# Nanobody design review: an ABM domain-containing protein

The target is an ABM domain-containing protein from a marine metagenome, possibly one domain of a longer chain.

Target sequence: MSVMVTVEFPLQPGKRDEFIGLLREALKDTRAYDGNESVDTLVEHGDTSVLLIEKWQTAEHHKAYHQWRIDTGLGELIGPFVSGAPIVRYFDSNIA

Starting nanobody (VHH), numbered sequentially along the chain: EVQLVESGGGLVQTGGSLRLSCTASGSFFDANIAGWYRQVPGTQYELVAGILGSSFIVYEDSVKGRFTISRDNAKNTLYLQMNSLKPEDTGMYYCAGGWRGSRSLSWGQGTQVTVSS

Predicted structure:
């Protein structure tokens, strides 16, 4: 049963293009990680944030991936580009 | 796990240069993240410069334009060229890398950089 995950990165001013370049490289490993099904990258109008919309087999797959990123240092690399901690949320799909 | 050994630290005057080297037992091209970190006594580690994947480079703002990170495949070595050094650059510098499949960063023992007035 797939789960949708959002990750929001609040951006420092003027950092959008460089941060997208970082994500283009980083998301190669994300898409290859056990349980990932897809990742879409969205940029908020006004360049104030980047939103990743991700599909994962389970929330546990994403939590393992997220811990791996923390443990292997990605947080320090994104620091110059973000104005605050990334926001991670988990969603089940429903028909409205 | 991967062993990392730093060298090249030392005492230098303001405005001087140093080149740090880090040799790894695993290939740096296999590293997802490779970089240099520093710790000023009594503070947390901070990233100085890093390479993500094959070629994406990140610098801390305070070193941008003064420091250059690079790596040499033939020597399996990561470098940090530090120019225009300032007293606030004083600290212990660590090489670190995260290899795909590893659970955490591998760290070297550190090399001291001291910049005098």
């Amino acid at each position: 049963m797939s789960v949708m995950v959002t990750v929001e990165f609040p951006l420092q001013p003027g950092k959008r293009d460089e941060f997208i370049g970082l994500l283009r490289e980083a998301l190669k490993d994300t898409r290859a990680y056990d349980g990932n099904e897809s990742v879409d990258t969205l940029v908020e109008h006004g360049d104030t944030s980047v939103l990743l919309i991700e599909k994962w087999q389970t929330a546990e797959h994403h939590k393992a991936y997220h811990q791996w990123r923390i443990d292997t240092g990605l947080g320090e690399l994104i620091g110059p580009f973000v104005s605050g901690a990334p926001i991670v949320r988990y969603f089940d799909s429903n028909i409205a | 796990e991967v062993q990392l050994v730093e060298s090249g630290g030392g005492l230098v005057q303001t405005g001087g240069s140093l080149r740090l080297s880090c040799t790894a037992s695993g290939s740096f091209f296999d590293a997802n993240i490779a970089g240099w970190y520093r710790q000023v006594p009594g503070t947390q580690y901070e990233l100085v410069a890093g390479i993500l994947g094959s070629s994406f480079i990140v610098y801390e703002d305070s070193v941008k334009g003064r420091f250059t990170i690079s790596r040499d495949n033939a020597k399996n070595t990561l470098y940090l060229q530090m120019n225009s050094l300032k007293p606030e650059d004083t600290g212990m510098y660590y090489c670190a890398g995260g290899w795909r499949g590893s659970r955490s960063l591998s760290w070297g023992q550190g090399t001291q950089v001291t910049v005098s007035s």

All structures and outcomes here are computer predictions, with binding judged from a modelled interface and never measured.

## CDR1 and CDR2 on the target helices

The first variant changed two CDR1 residues of the binder, Asn32 to Glu and Ile33 to Met. Asn32 had rested against target Trp68, and Ile33 against target Gly73, Leu74 and Leu77. Predicted binding was greatly reduced. The complex could not be modelled reliably, leaving no new contacts to read. A charge beside the tryptophan or a more flexible chain against the leucines could each have been responsible. The starting design remained the running best.

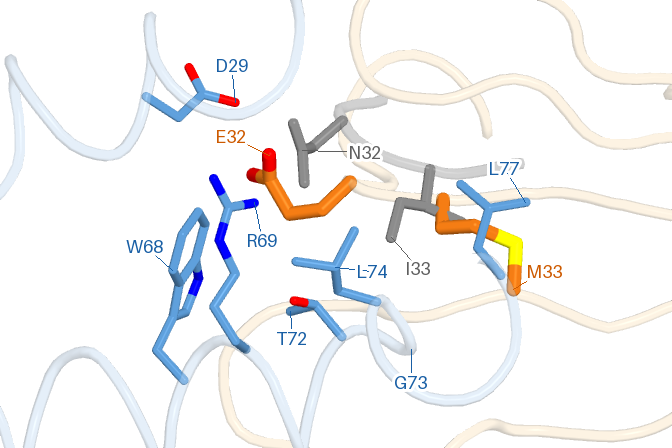
Asn32 to Glu and Ile33 to Met near target Trp68, Gly73, Leu74 and Leu77, with old side chains in gray, new ones in orange and target residues in blue. Throughout, dashed lines are the polar contacts of just the one model drawn; the discussion ignores those that don't recur across predictions.

In CDR2, Ser54 to Ala was paired with Phe56 to Leu. Ser54 had only grazed target Glu25, while Phe56 lay across target Glu18, Gly21, Leu22 and Glu25. This pair also sharply reduced predicted binding and was dropped. Again the binder's placement was too uncertain to interpret. A helical glycine leaves an open patch that a flat ring can cover, and leucine may have covered it poorly, although the loss of the serine hydroxyl could also have mattered.

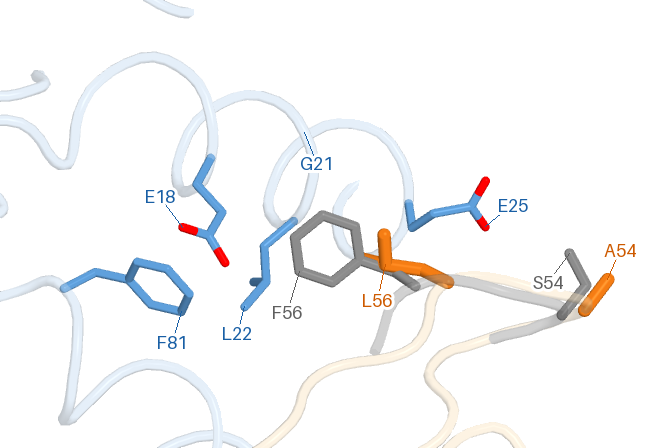
Ser54 to Ala and Phe56 to Leu, with target Glu18, Gly21, Leu22 and Glu25.

## CDR3 beside target residues 71 to 76

The next variant combined Arg103 to Pro with Leu105 to Arg. Binder Arg103 had made marginal contact with target Asp71 and Thr72. Leu105 had formed a backbone-to-backbone hydrogen bond with target Asp71 and packed against Thr72 and Gly73. Predicted binding improved, and this became the running best.

Arg105 kept the leucine's contacts and added a salt bridge to target Glu76, while Pro103 stayed peripheral. Elsewhere, binder Phe56 reached target Phe81, and the framework salt bridges from binder Asp61 and Lys64 to target Lys15 and Glu18 disappeared. The new charge pair was a plausible source of the gain, but proline may also have stiffened the loop.

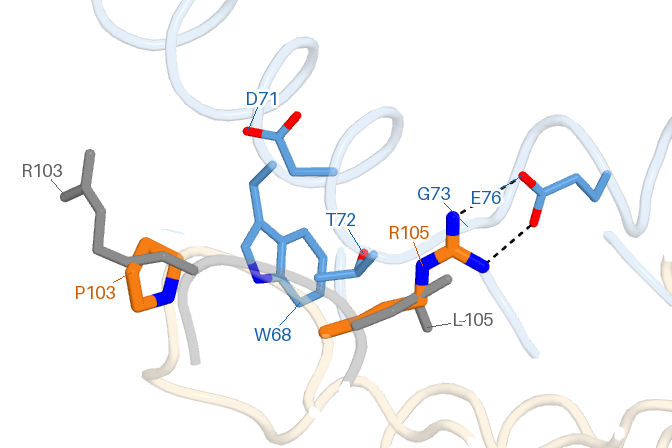
Arg103 to Pro and Leu105 to Arg, with target Trp68, Asp71, Thr72, Gly73 and Glu76.

## CDR1 and CDR2 around target Glu25, Trp68 and Leu74

Ile33 to Leu was tried together with Ser54 to Glu. In the running best, Ile33 sat on target Gly73, Leu74 and Leu77, and Ser54 hydrogen-bonded to target Glu25 through both backbone and side chain. Predicted binding was reduced, so neither substitution was kept.

Leu33 no longer reached target Leu74, and Glu54 retained only the backbone bond. Binder Leu47 also lost target Glu76, and Phe56 lost target Phe81. Moving the branch point at position 33 may have loosened the fit, and an acid at 54 probably sat poorly beside Glu25.

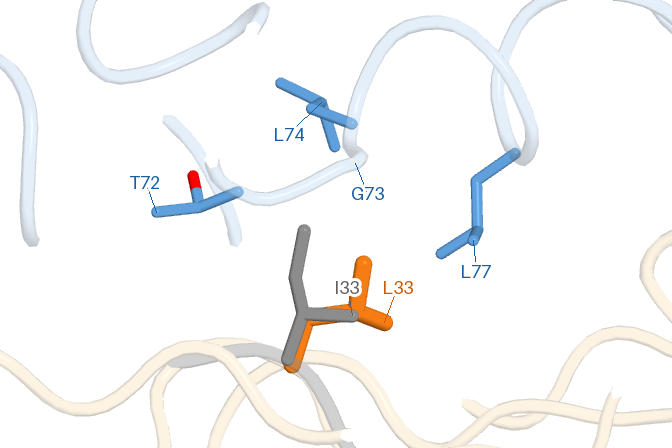
Ile33 to Leu, with target Thr72, Gly73, Leu74 and Leu77.

Asn32 to Ile was made alone. The binder's asparagine had, in the running best, hydrogen-bonded to target Asp29 and Arg69 as well as touching Trp68. The substitution improved predicted binding and was carried forward.

Ile32 gave up both hydrogen bonds and packed against target Trp68 and Thr72. Binder Ser54 lost its backbone bond to target Glu25, and Phe56 and Arg100 lost packing on target Phe81 and Asp29, respectively. A compact nonpolar group against the indole ring was apparently worth more than these contacts, perhaps because water competes readily for exposed hydrogen bonds.

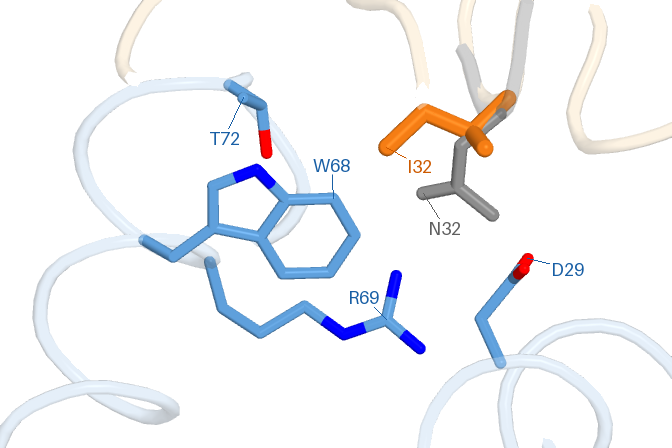
Asn32 to Ile, with target Asp29, Trp68, Arg69 and Thr72.

Phe56 to Tyr added a hydroxyl to the binder ring that covered target Glu18, Gly21, Leu22 and Glu25. Predicted binding was reduced, and phenylalanine stayed. Tyr56 still packed on the latter three residues, but its packing on Glu18 gave way to a hydrogen bond with that residue's backbone. The bond may not have repaid the cost of stripping water from the hydroxyl.

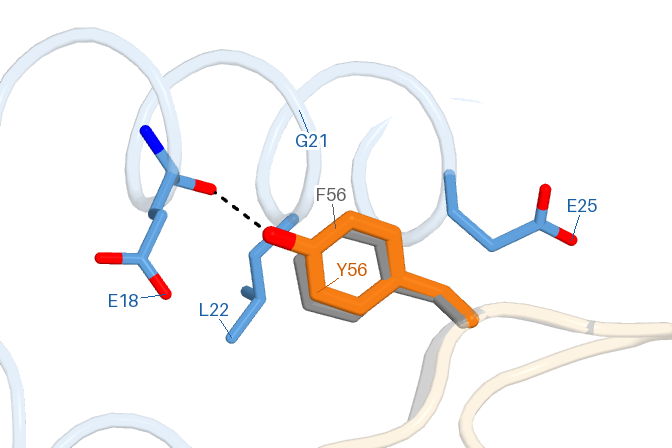
Phe56 to Tyr, with target Glu18, Gly21, Leu22 and Glu25.

## CDR3 side chains and backbone bonds

Arg105 to Leu restored the binder's original residue while leaving Pro103 in place. The arginine had bonded to the backbone of target Asp71, packed on Thr72 and Gly73, and paired with Glu76. The result was reduced predicted binding, and the running best kept arginine. Leu105 preserved everything except the salt bridge. This isolated a benefit from Arg105, most likely its pairing with Glu76, and left the contribution of Pro103 unknown.

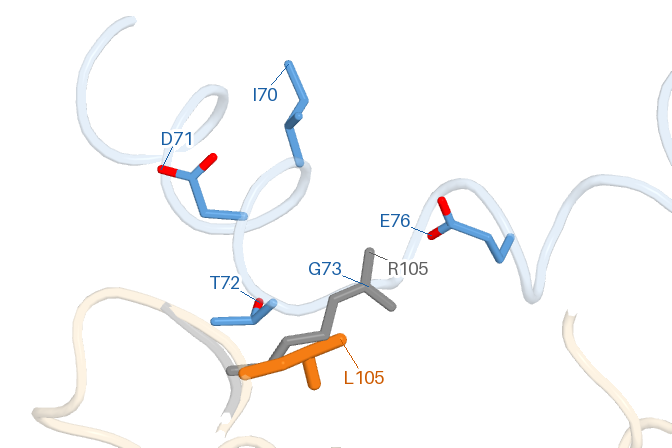
Arg105 to Leu, with target Ile70, Asp71, Thr72, Gly73 and Glu76.

Ser102 to Gln altered a binder residue whose backbone hydrogen-bonded to target Trp68. Predicted binding was essentially unchanged, and serine was retained. Gln102 made the same bond and added nothing, as might be expected where the contact runs through the main chain.

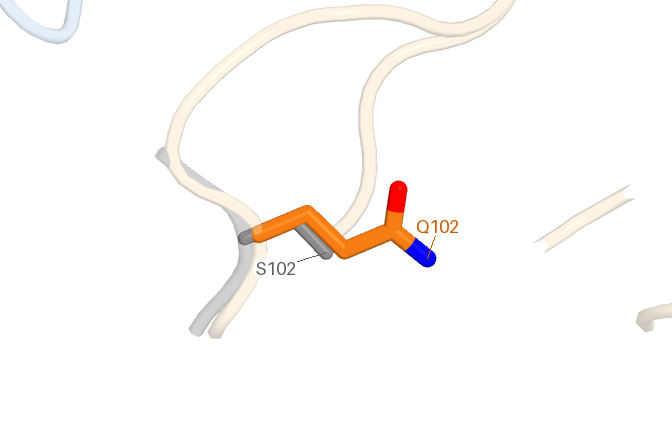
Close-up of Ser102 to Gln, with no target residue near enough to be drawn.

## The margins of the CDRs

One variant joined Ala34 to Leu in CDR1 with Tyr59 to Phe in CDR2. Ala34 had no consistent contact with the target, and Tyr59 merely brushed target Pro80. With these two substitutions predicted binding improved, giving a new running best.

Leu34 likewise stayed clear of the target, and Phe59 brushed Pro80 as before, so the contacts did not explain the gain. Better packing within the nanobody was one possibility, but neither substitution was tested alone.

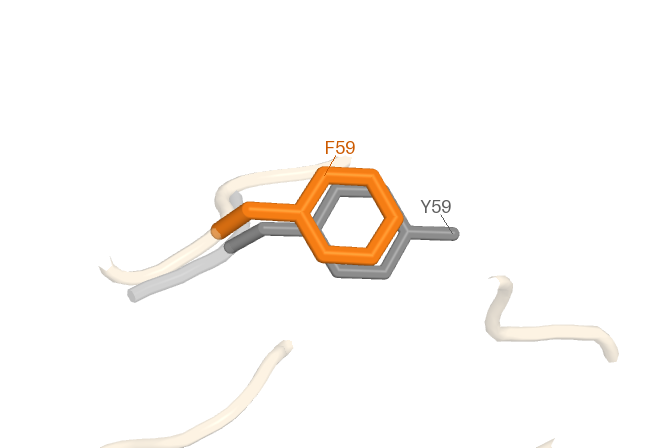
Close-up of Tyr59 to Phe, with no target residue close enough to appear.

In CDR3, Gly98 to Tyr came with Arg100 to Thr. Gly98 had lightly touched target Thr72, and Arg100 had formed a salt bridge with target Asp29. Predicted binding was reduced and the pair was discarded.

Tyr98 hydrogen-bonded to target Trp68 and packed against it and Thr72, while Thr100 made no lasting contact. Binder Ile32 and Ser102 both lost their hold on Trp68. The tyrosine seemed to displace existing partners of the tryptophan, although the missing salt bridge could equally have explained the decline.

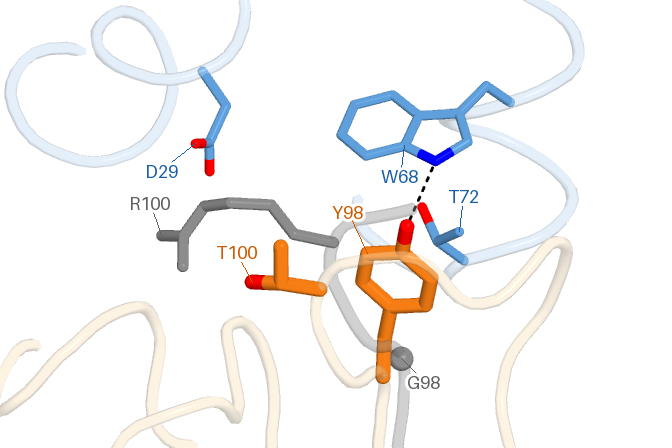
Gly98 to Tyr and Arg100 to Thr, with target Asp29, Trp68 and Thr72.

## The target Glu76 and Pro80 region

Phe59 to Trp was combined with Arg105 to Asn. Binder Phe59 had been at the fringe of target Pro80, and Arg105 had engaged target Asp71, Thr72, Gly73 and Glu76. Predicted binding was reduced by a wide margin, and the running best stood.

Trp59 remained marginal. Asn105 kept the backbone bond and the Thr72 contact but lost Gly73 and Glu76. The framework salt bridges from binder Asp61 and Lys64, which had reappeared in the running best, were lost too. A short neutral side chain probably could not replace the arginine, and the bulkier ring at 59 may have disturbed the nearby framework.

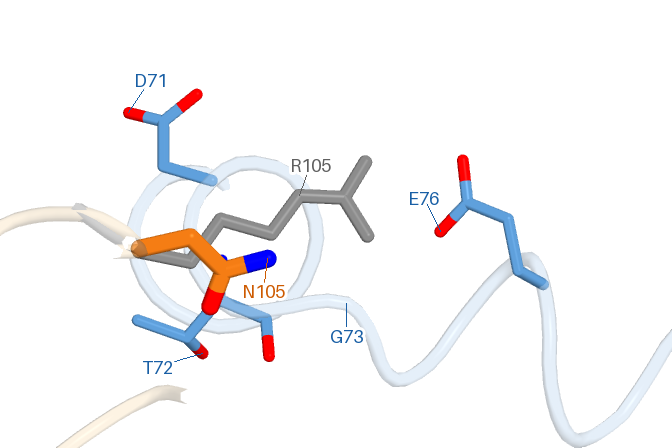
Arg105 to Asn, with target Asp71, Thr72, Gly73 and Glu76.

Another variant paired Ile57 to Arg with Arg105 to Ile. Binder Ile57 had just touched target Glu18, while Arg105 held its contacts from target Asp71 to Glu76. Predicted binding was greatly reduced, and both substitutions were rejected.

Arg57 found no stable partner despite the nearby acid. Ile105 kept the backbone bond and packed on target Gly73 and Glu76, without a charge to pair with the glutamate. Binder Leu47 shifted from target Glu76 to Pro80, Val58 lost Pro80, and Phe56 lost target Glu18. These changes suggested a shifted interface, for which either substitution could have been responsible.

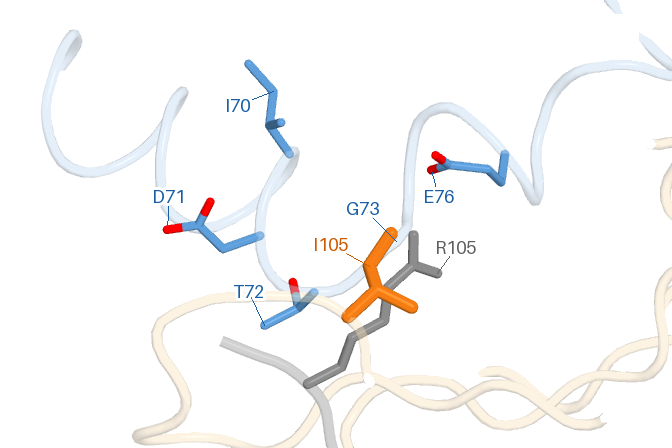
Arg105 to Ile, with target Ile70, Asp71, Thr72, Gly73 and Glu76.

## The Trp68 and Gly21 patches and the acidic rim

Ile32 to Lys and Phe56 to Ser changed two nonpolar binder residues at once. Ile32 had packed on target Trp68 and Thr72, and Phe56 on target Glu18, Gly21 and Leu22. A large reduction in predicted binding followed, and the variant was set aside.

Lys32 left its patch for a salt bridge with target Asp29, and binder Arg100 lost its own bridge to that residue. Ser56 touched only target Glu25. Binder Val58 gained target Leu22, while Leu52 lost target Leu77. The variant thus appeared to give up packing at two sites while merely exchanging one salt bridge for another.

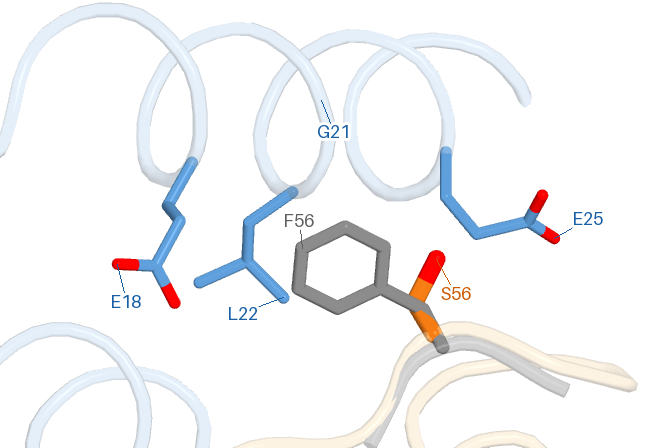
Phe56 to Ser, with target Glu18, Gly21, Leu22 and Glu25.

Ser104 to Asp introduced an acid where the binder had only skimmed target Asp71 and Thr72. Predicted binding stayed about the same, so Ser104 remained. Asp104 lay near the like charge of Asp71 without evident penalty, possibly because water screened the pair at this edge.

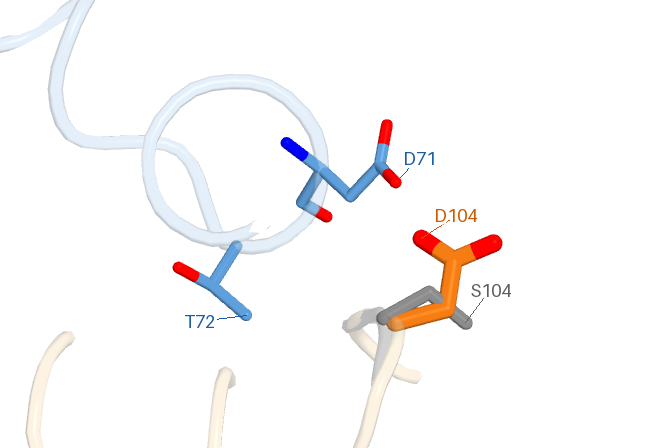
Ser104 to Asp, with target Asp71 and Thr72.

Ile32 to Phe was accompanied by Gly53 to Asn. Binder Ile32 had rested on target Trp68 and Thr72, and Gly53 had been in slight contact with target Glu25. Together they reduced predicted binding and were not adopted.

Phe32 packed on the same two residues, and Asn53 hydrogen-bonded to both the backbone and side chain of Glu25. The contacts offered no clear explanation. The ring may have been too bulky, or the CDR2 turn may have depended on glycine's flexibility.

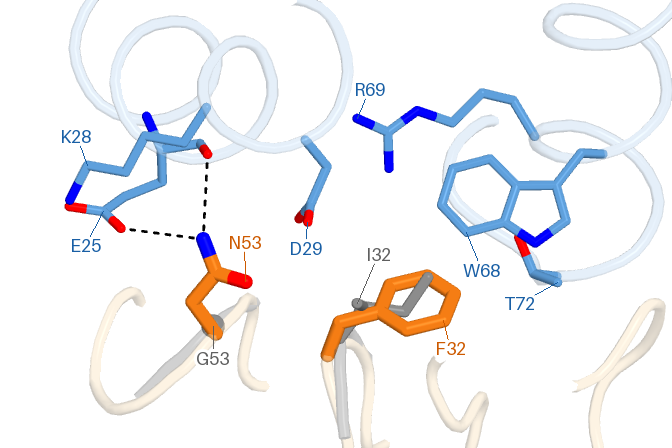
Ile32 to Phe and Gly53 to Asn, with target Glu25, Asp29, Trp68 and Thr72.

Phe56 to Trp was tested with Phe59 to Gly. Binder Phe56 had covered target Glu18, Gly21 and Leu22, and Phe59 had grazed target Pro80. Predicted binding was reduced, leaving the running best in place.

Trp56 covered the same residues, while Gly59 had no persistent contact. Binder Val58 lost target Pro80, and Asp61 and Lys64 moved away from target Lys15. Removing the ring at 59 may have loosened this stretch, though the larger ring at 56 could also have shifted it.

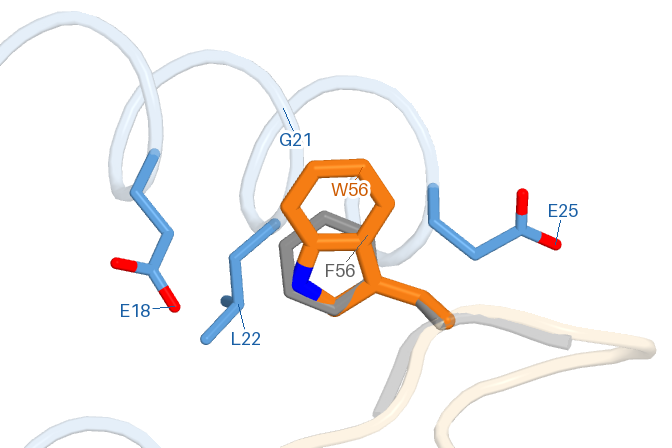
Phe56 to Trp, with target Glu18, Gly21, Leu22 and Glu25.

## The resulting design and the target's preferences

The overall best design carried Asn32 to Ile, Ala34 to Leu, Tyr59 to Phe, Arg103 to Pro and Leu105 to Arg. Its predicted binding was greatly improved over the start, and its interface was modelled with confidence.

Final nanobody sequence: EVQLVESGGGLVQTGGSLRLSCTASGSFFDAIILGWYRQVPGTQYELVAGILGSSFIVFEDSVKGRFTISRDNAKNTLYLQMNSLKPEDTGMYYCAGGWRGSPSRSWGQGTQVTVSS

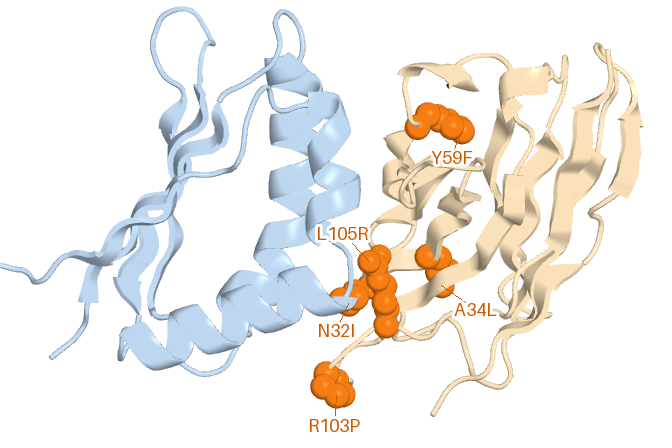
The whole final complex, with the target in pale blue, the binder in pale orange and side chains that differ from the start as orange spheres.

The predictions favored closely fitted nonpolar side chains on the target's helices. Single substitutions supported isoleucine over asparagine at binder position 32, against target Trp68 and Thr72, and phenylalanine over tyrosine at 56, above target Gly21 and Leu22. Binder Ile33, Leu47, Leu52 and Val58 converged on target Leu77, with Tyr37 against target Glu76. Of these five, only Ile33 was varied, and never alone.

At the acidic rim, the predictions favored arginine at binder position 105, long enough to pack on target Thr72 and Gly73 and pair with Glu76. Arg100, paired with target Asp29, also looked worth keeping, on weaker evidence. The framework salt bridges to target Lys15 and Glu18 came and went, and seemed less decisive. Binder positions 102 and 104 each tolerated a polar replacement, while Leu34 and Phe59 helped as a pair for unclear reasons.

The predictions argued against neutral residues at 105 and, from paired substitutions only, against charges at 32, small side chains at 56 and added bulk at 98. New hydrogen bonds at 53, 56 and 98 all came with reduced predicted binding, so the models favored preserving the packing on target Trp68, Gly21 and Leu77 over adding polar contacts around it.